Researcher: The target is peptide deformylase from Verrucomicrobiota.

Target sequence: MGLRVTQYGEGVLHEKGEKITQFDGELKALAEEMLETMHKHEGIGLAAQQIGKAIRLCVVELGEAAHDTGEAVLDGRRIPPAILMPLVLVNPRIELPTPVEMEVMEEGCLSFRQVRGNVTRPIVIEVFYQDLEGVEHHLVCEGLLSRCIQHEVDHLNGILFIDRMEKADFARIRSKVRKLKRLGQADDPLRANS

Starting minibinder: MSELEAIYPIEDIIKDKNGNEIAKLQQIVDEKDIKTGKTIAKYAGTLTENENGNIKIEVKKFIGGMEVKITKEEFEKVAKIVKEEFEKQKKK

Folding the sequences together gives this model.
């Protein structure tokens, strides 16, 4: 089973997610549906806006790449990133350790079919989040895990990876992005019903 | 000789010790040599706005990854940029 993945051009992708205050069975069921949807589409991350909900929930599953993402420290303990997977982040927020070191990686997104682009982001982040029971956690991570979490938390703030791209890189894909936007606007169920 | 460029804003809502919500912006600002485009300094700016609308801004300056002293003039230029970016985010 899987949910429909929202496409670029649909309005919900630009909405800031509301904080989650009820840690109940509906939240757990939603997180499970998001993981199934992400896996069906062969993604490594998914945000609630991508399934039509403006709430502060996202999921990450790096699969085999979890072995190559560098180090992670969860609640003060070094932990292999693969043990963290699948990672469910409720109400996440990011702190940037200083000095900030940046790197460029190519990103894609399930909401941007066949569009990829280079994005410059911080290497290391600190993530403060709640699990599905509402317990608070502090994760320090780097590499692909850090990259993926930043990508998904941006979604929760209505920010898309194309918004982070350098101008020259975005210019190379501008026509594709414009076409995707028109197609997504046509498919938006909220827009079609208004 | 150089210009400042705001990159990579991160916005959030945090809580003070009394549980009141505080708006927060973390903003990276690069200082670039106009001729070469090379980054010659990096600034890490943090802005918070409390429930009463009072704004607090902190700025750290880095050269080659080393924190260095920031002048009053440098602080004021970067703080202005950070305030402008914060106001952009609020208008969404």
């Amino acid at each position: 089973m899987g949910l429909r993945v929202t496409q670029y051009g649909e309005g919900v992708l630009h909405e800031k997610g509301e904080k989650i205050t009820q840690f109940d069975g509906e939240l757990k069921a939603l997180a499970e549906e998001m993981l199934e949807t992400m896996h069906k589409h062969e993604g490594i991350g998914l945000a609630a806006q991508q399934i039509g909900k403006a709430i502060r929930l996202c999921v990450v599953e790096l699969g085999e790449a979890a072995h190559d993402t560098g180090e992670a420290v969860l609640d003060g303990r070094r932990i292999p990133p693969a043990i963290l997977m699948p990672l469910v982040l409720v109400n996440p927020r990011i702190e940037l350790p200083t000095p900030v070191e940046m790197e460029v990686m190519e990103e894609g997104c399930l909401s941007f079919r066949q569009v990829r682009g280079n994005v410059t982001r911080p290497i290391v982040i600190e993530v403060f989040y709640q699990d599905l029971e509402g317990v608070e956690h502090h994760l320090v991570c780097e590499g692909l895990l850090s990259r993926c979490i930043q990508h998904e938390v941006d979604h929760l703030n209505g920010i898309l990876f194309i918004d982070r791209m350098e101008k020259a890189d975005f210019a190379r894909i501008r026509s594709k992005v414009r076409k995707l936007k028109r197609l997504g606007q046509a498919d938006d169920p909220l827009r079609a019903n208004s | 000789m150089s210009e400042l460029e705001a990159i990579y804003p991160i916005e959030d809502i945090i809580k003070d010790k009394n549980g009141n919500e505080i708006a927060k912006l973390q903003q990276i600002v690069d200082e670039k040599d106009i001729k070469t485009g090379k980054t010659i300094a990096k600034y890490a700016g943090t802005l918070t706005e409390n429930e009463n609308g009072n704004i607090k801004i902190e700025v750290k300056k880095f050269i080659g990854g080393m924190e260095v002293k920031i002048t009053k003039e440098e602080f004021e230029k970067v703080a202005k940029i950070v305030k402008e970016e914060f106001e952009k985010q609020k208008k969404k």

Modeller: Every structure and effect here is computed rather than measured, with outcomes judged by how a predicted interface is rated.

Researcher: The first round is I14W, on the binder's second strand. What happens?

Modeller: Predicted affinity falls sharply. Ile14 rests against the target's Arg93, whereas the tryptophan variant has no reliable bound pose, so its contacts are unknown. The indole may be too bulky there. The starting design remains the incumbent.

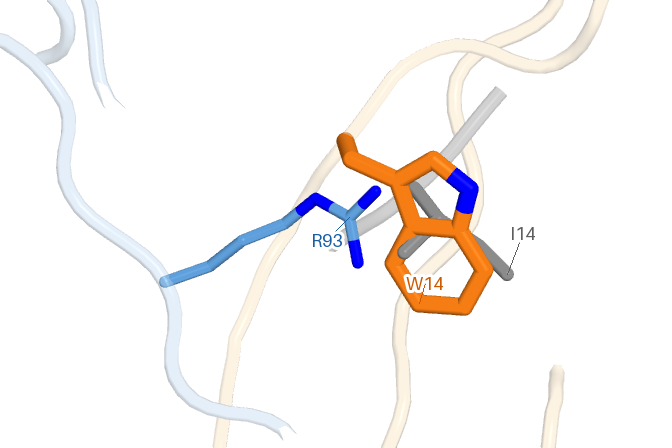
I14W beside target Arg93, with the old side chain in gray, the new in orange and target residues in blue. These views use one predicted model apiece and draw its polar contacts as dashes; the text goes by what most predictions agree on, which may be fewer bonds.

Researcher: What about Y8H together with Q26F?

Modeller: The predicted effect is strongly negative. Tyr8, in a binder loop, nestles among target Met102, Arg121, Pro122 and Arg164 and hydrogen-bonds to Arg121 and Gln150. Binder Gln26, on strand three, hydrogen-bonds to the target backbone at Ile94 and Leu96. The variant cannot be placed confidently. Histidine is shorter than tyrosine and phenylalanine lacks glutamine's amide, so either swap could be responsible.

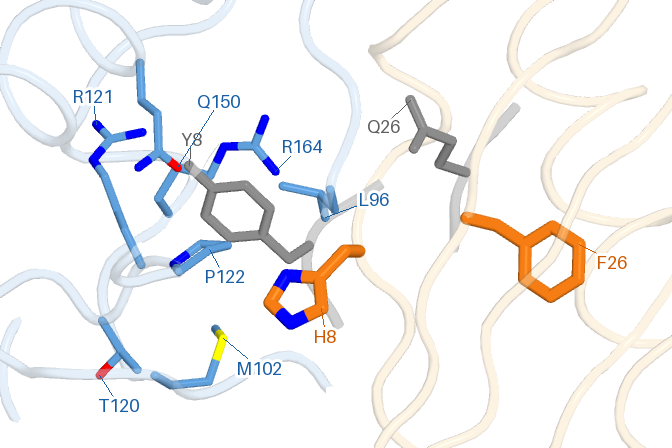
Y8H and Q26F overlaid on the earlier pose, with target residues including Leu96, Arg121 and Gln150.

Researcher: And F62Y, on strand five?

Modeller: It brings a large fall in predicted affinity. Phe62 lies against target Thr98 and Pro99, and adding a hydroxyl leaves the pose uncertain. Perhaps that polar group finds no partner on this loop.

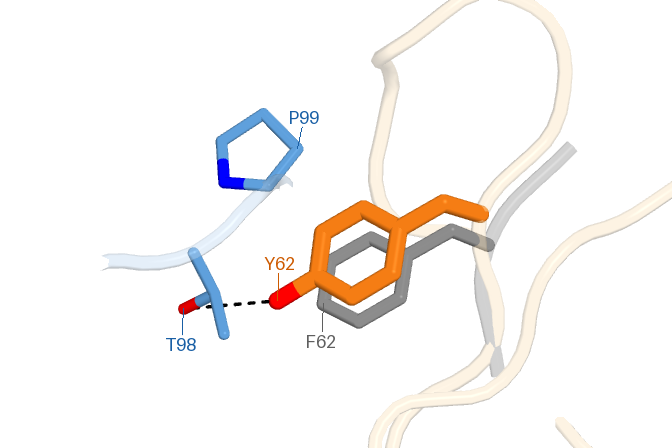
F62Y with target Thr98 and Pro99.

Researcher: How does I28F fare, on strand three?

Modeller: Predicted affinity drops steeply. Ile28 meets the target's Leu96 and Val100, while the variant has no dependable placement. Both side chains are hydrophobic, which suggests that shape matters at this patch.

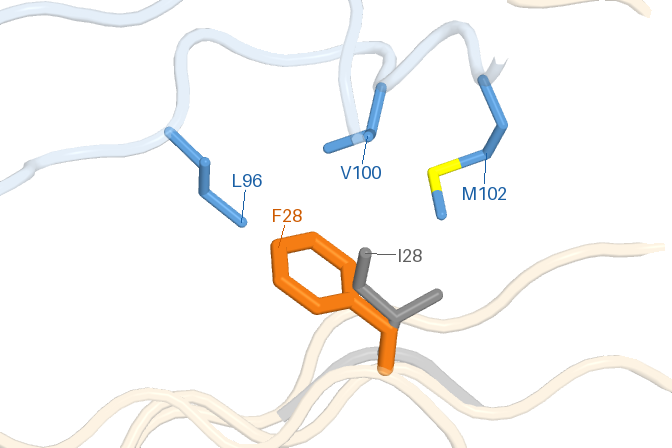
I28F on the earlier pose, with target Leu96, Val100 and Met102.

Researcher: What do K60H and K92I do together?

Modeller: Their predicted effect is very negative. Lys60, on strand five, only grazes target Thr98, and the binder's terminal Lys92 brushes target Lys16. Such faint contacts don't explain why the pose becomes unreliable.

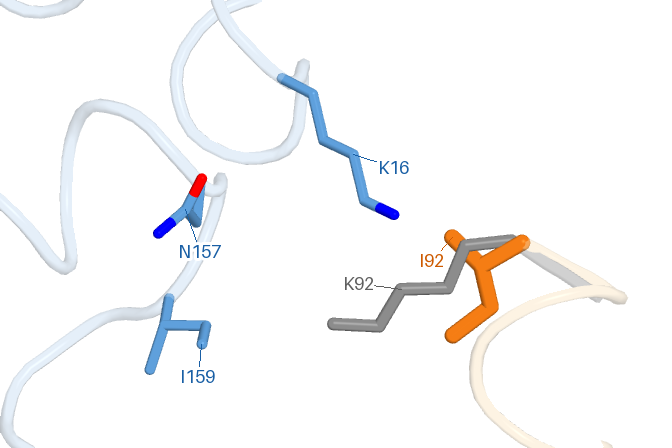
K92I on the earlier pose, with target Lys16, Asn157 and Ile159.

Researcher: What about Q26R alone?

Modeller: Predicted affinity falls a long way, and no clear pose emerges. Glutamine's amide can both donate and accept hydrogen bonds, suiting the target backbone at Ile94 and Leu96. Arginine's longer side chain only donates, so it probably cannot reproduce that pairing.

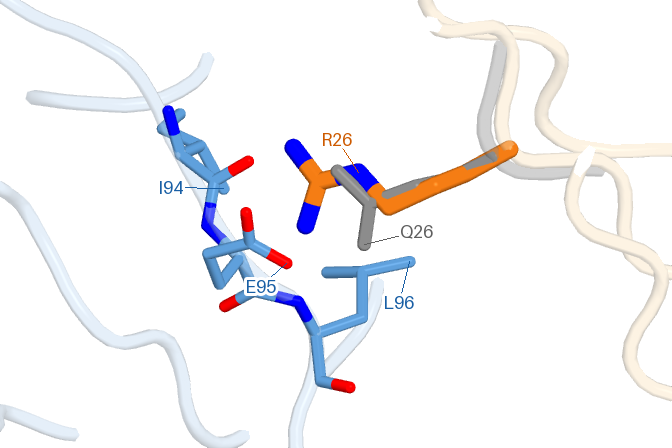
Q26R on the earlier pose, with target Ile94, Glu95 and Leu96.

Researcher: The next round pairs Y8F with F62L.

Modeller: The predicted effect is heavily negative, with the placement unresolved. Y8F removes the hydroxyl available for bonding to target Arg121 and Gln150, while F62L removes the ring against target Thr98 and Pro99. Their contributions can't be separated.

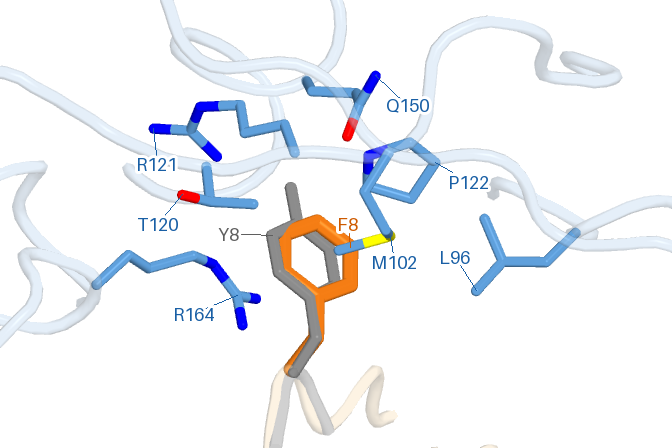
Y8F with target residues including Arg121, Pro122, Gln150 and Arg164.

Researcher: And A44G, on strand four?

Modeller: Predicted affinity falls, though less drastically. Ala44 makes only glancing contact with target Thr98, and the glycine variant's pose is uncertain. Glycine's flexibility may loosen the strand.

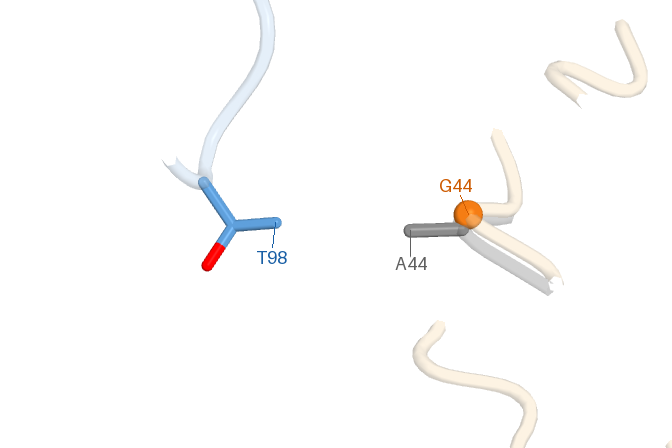
A44G with target Thr98.

Researcher: What does F62W give?

Modeller: A large negative predicted effect. The phenyl ring's fit against target Thr98 and Pro99 gives way to an ill-defined complex. Since tyrosine also loses, being aromatic seems insufficient, and the site may favor phenylalanine's size and lack of polar groups.

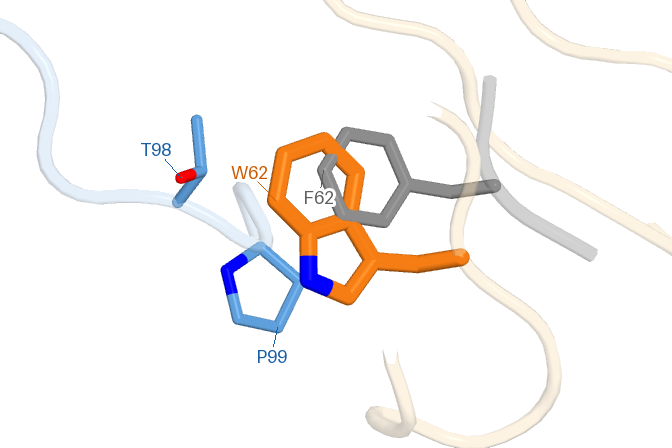
F62W with target Thr98 and Pro99.

Researcher: How about reversing a charge with K60E?

Modeller: Predicted affinity falls markedly, leaving no trustworthy pose. Lysine's light touch on target Thr98 doesn't account for that. The target's nearby sequence is rich in glutamates, so repulsion is one possibility.

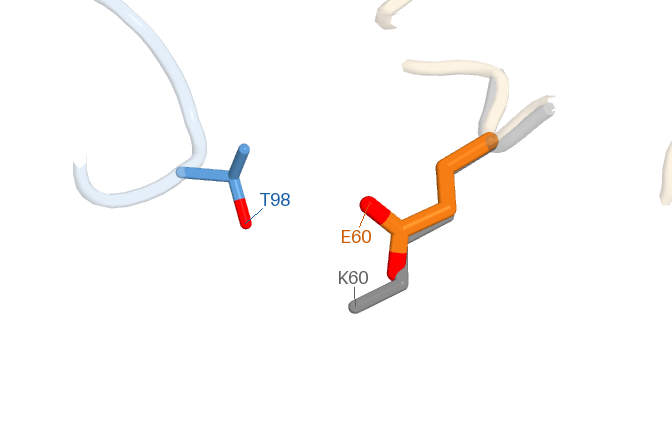
K60E on the earlier pose, with target Thr98.

Researcher: And K24E on strand three, with Q89V in the helix?

Modeller: Together they have a strongly negative predicted effect. Lys24 forms a salt bridge with target Glu95, despite sitting near the target's positive Arg93, and binder Gln89 has no lasting contact. The variant's pose is unresolved. Turning the bridge into repulsion is a plausible cause, but neither swap is isolated.

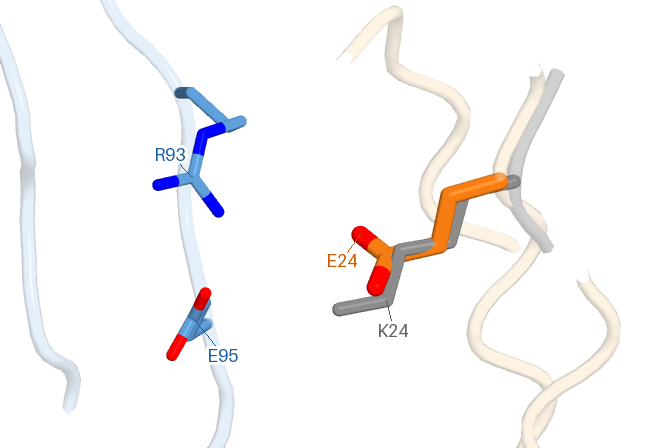
K24E with target Arg93 and Glu95.

Researcher: What comes of I14E with K42F?

Modeller: Predicted affinity is much lower, so the starting design is still the incumbent. Ile14 leans on target Arg93, and binder Lys42, on strand four, skims target Val100 and Met102. Glutamate could in principle pair with that arginine, and phenylalanine with the hydrophobic residues, but no reliable pose supports either idea.

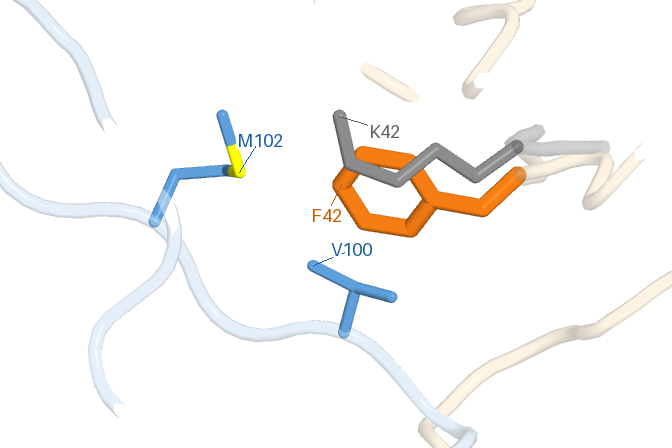
K42F with target Val100 and Met102.

Researcher: What about E11Y, on strand two?

Modeller: Predicted affinity rises, and this becomes the incumbent. Glu11's salt bridge with target Lys16 disappears, and Tyr11 makes no persistent contact. Elsewhere, binder Ile28 gains contact with target Met102, while binder Asp12 leaves target Arg93. The binder's Lys15 and Lys24 also stop crowding the target's Lys19 and Arg93, respectively. The benefit may therefore be indirect, through better packing and less repulsion.

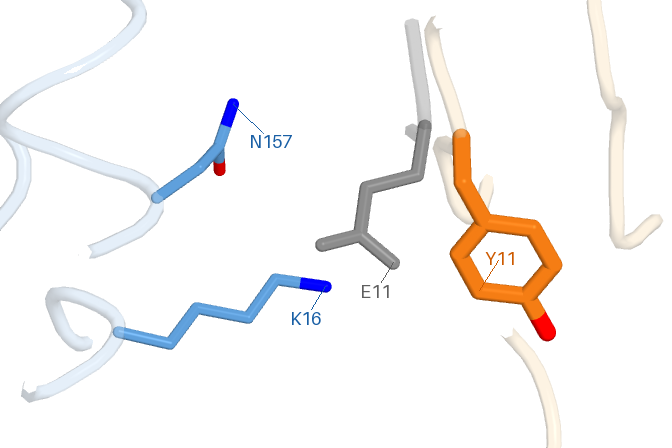
E11Y with target Lys16 and Asn157.

Researcher: With Tyr11 carried forward, what do Y8E and Q26S do?

Modeller: The predicted effect is severely negative, and the binder has no settled placement. Glutamate lacks the ring that lies against target Arg121, Pro122 and Arg164, and serine is probably too short to bridge the target backbone at Ile94 and Leu96. Either loss might suffice.

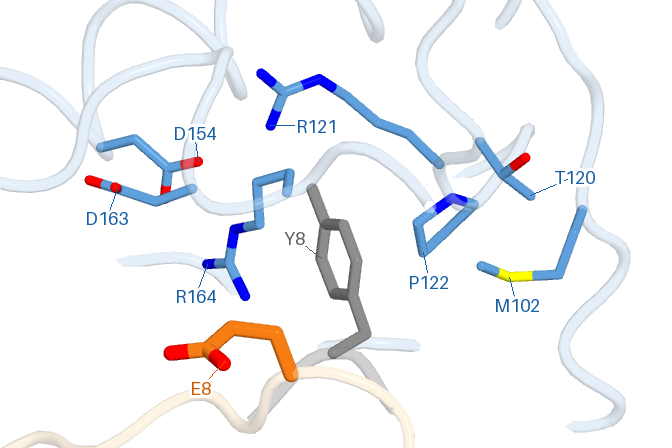
Y8E on the earlier pose, with target residues including Arg121, Pro122, Asp154 and Arg164.

Researcher: And A23R, on strand three?

Modeller: Its predicted effect is positive, so Arg23 joins Tyr11 in the incumbent. Neither alanine nor arginine consistently touches the target here, and binder Lys24 returns to the vicinity of the like-charged target Arg93. The contacts don't explain this gain.

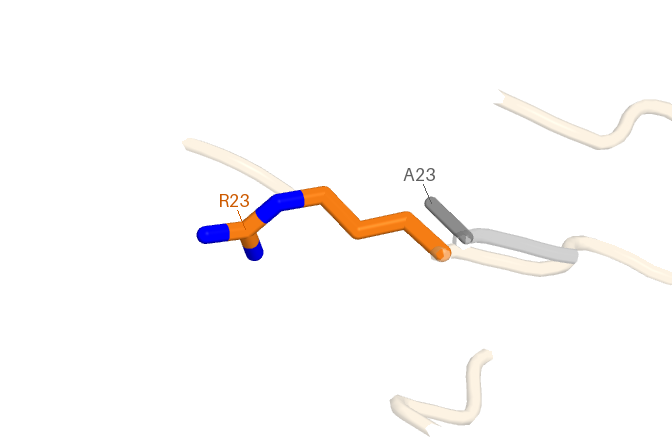
A23R, with no target residue close enough to draw.

Researcher: How does Q26Y fare on that background?

Modeller: Predicted affinity falls far below the incumbent's, without a dependable pose. Tyrosine can hydrogen-bond, but its bulky ring presumably cannot present the hydroxyl to the backbone of target Ile94 and Leu96 as glutamine presents its amide.

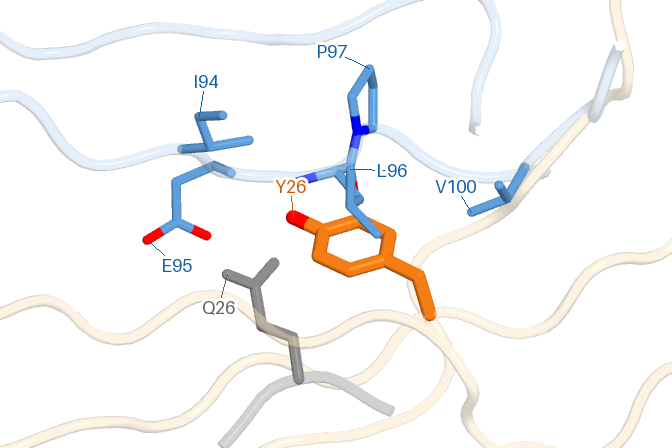
Q26Y on the earlier pose, with target residues including Ile94, Glu95 and Leu96.

Researcher: What about K60L?

Modeller: The predicted effect is large and negative. Lys60 hardly reaches target Thr98, yet the leucine variant cannot be positioned reliably. Leucine is neutral, so repulsion alone can't explain the losses here. Histidine, glutamate and leucine all give up a long, positively charged side chain, which may be what matters.

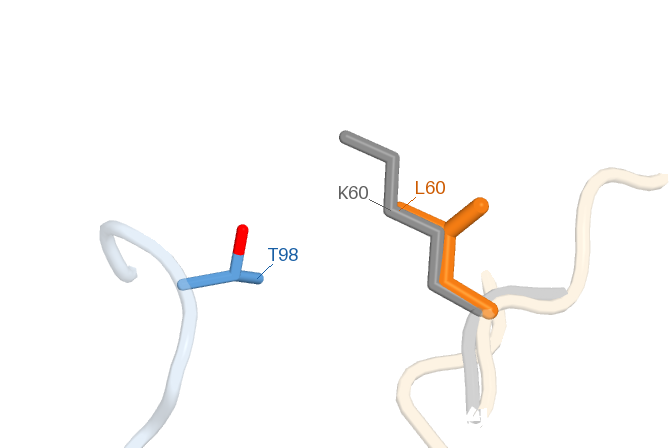
K60L on the earlier pose, with target Thr98.

Researcher: And K15N combined with K42Q?

Modeller: Predicted affinity rises, and both swaps enter the incumbent. On strand two, Lys15 has no stable contact, whereas Asn15 hydrogen-bonds to target Lys19. Lys42 only brushes target Val100 and Met102, but Gln42 sits against Val100 and hydrogen-bonds to its backbone. Binder Ala44 also settles onto target Thr98, while binder Ile28 loses target Met102. Neutral amides appear to suit these sites, though neither swap can take the credit alone.

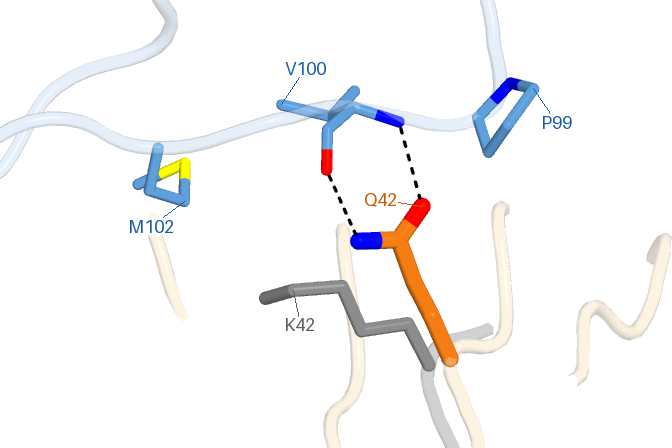
K42Q with target Pro99, Val100 and Met102.

Researcher: Which design is best overall?

Modeller: The one carrying E11Y, K15N, A23R and K42Q. Its predicted affinity is far above the starting design's, and its interface is modelled with confidence.

Final sequence: MSELEAIYPIYDIINDKNGNEIRKLQQIVDEKDIKTGKTIAQYAGTLTENENGNIKIEVKKFIGGMEVKITKEEFEKVAKIVKEEFEKQKKK

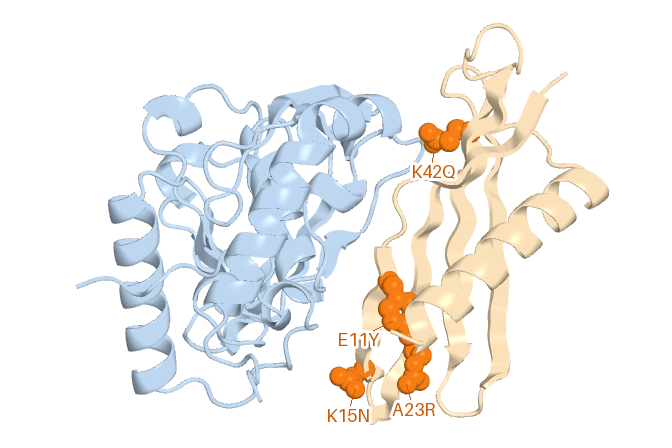
The final complex, with the target in pale blue, the binder in pale orange and side chains that differ from the start as orange spheres.

Researcher: What does this target want from a binder?

Modeller: The predictions favor tyrosine at binder position 8, offering both a ring and hydrogen bonding around target Arg121, Pro122 and Gln150, with the backbone of binder Pro9 bonding to target Arg164. They favor glutamine at 26 for the target backbone at Ile94 and Leu96. The target stretch from Ile94 to Val100 takes nonpolar side chains: the binder's Ile10, Ile28, Ala44 and Phe62.

Around that core, they favor binder Lys24 opposite target Glu95 and, as a pair, amides at 15 and 42 for target Lys19 and the Val100 backbone. The binder's Ile14 and Lys60 appear worth keeping, and its Tyr11 and Arg23 help without steady contacts.

The predictions argue against larger aromatics at binder positions 14, 28 and 62, glycine at 44, and replacing Gln26 or Lys60. They also discourage changing Tyr8 or Lys24, though that evidence comes only from paired swaps.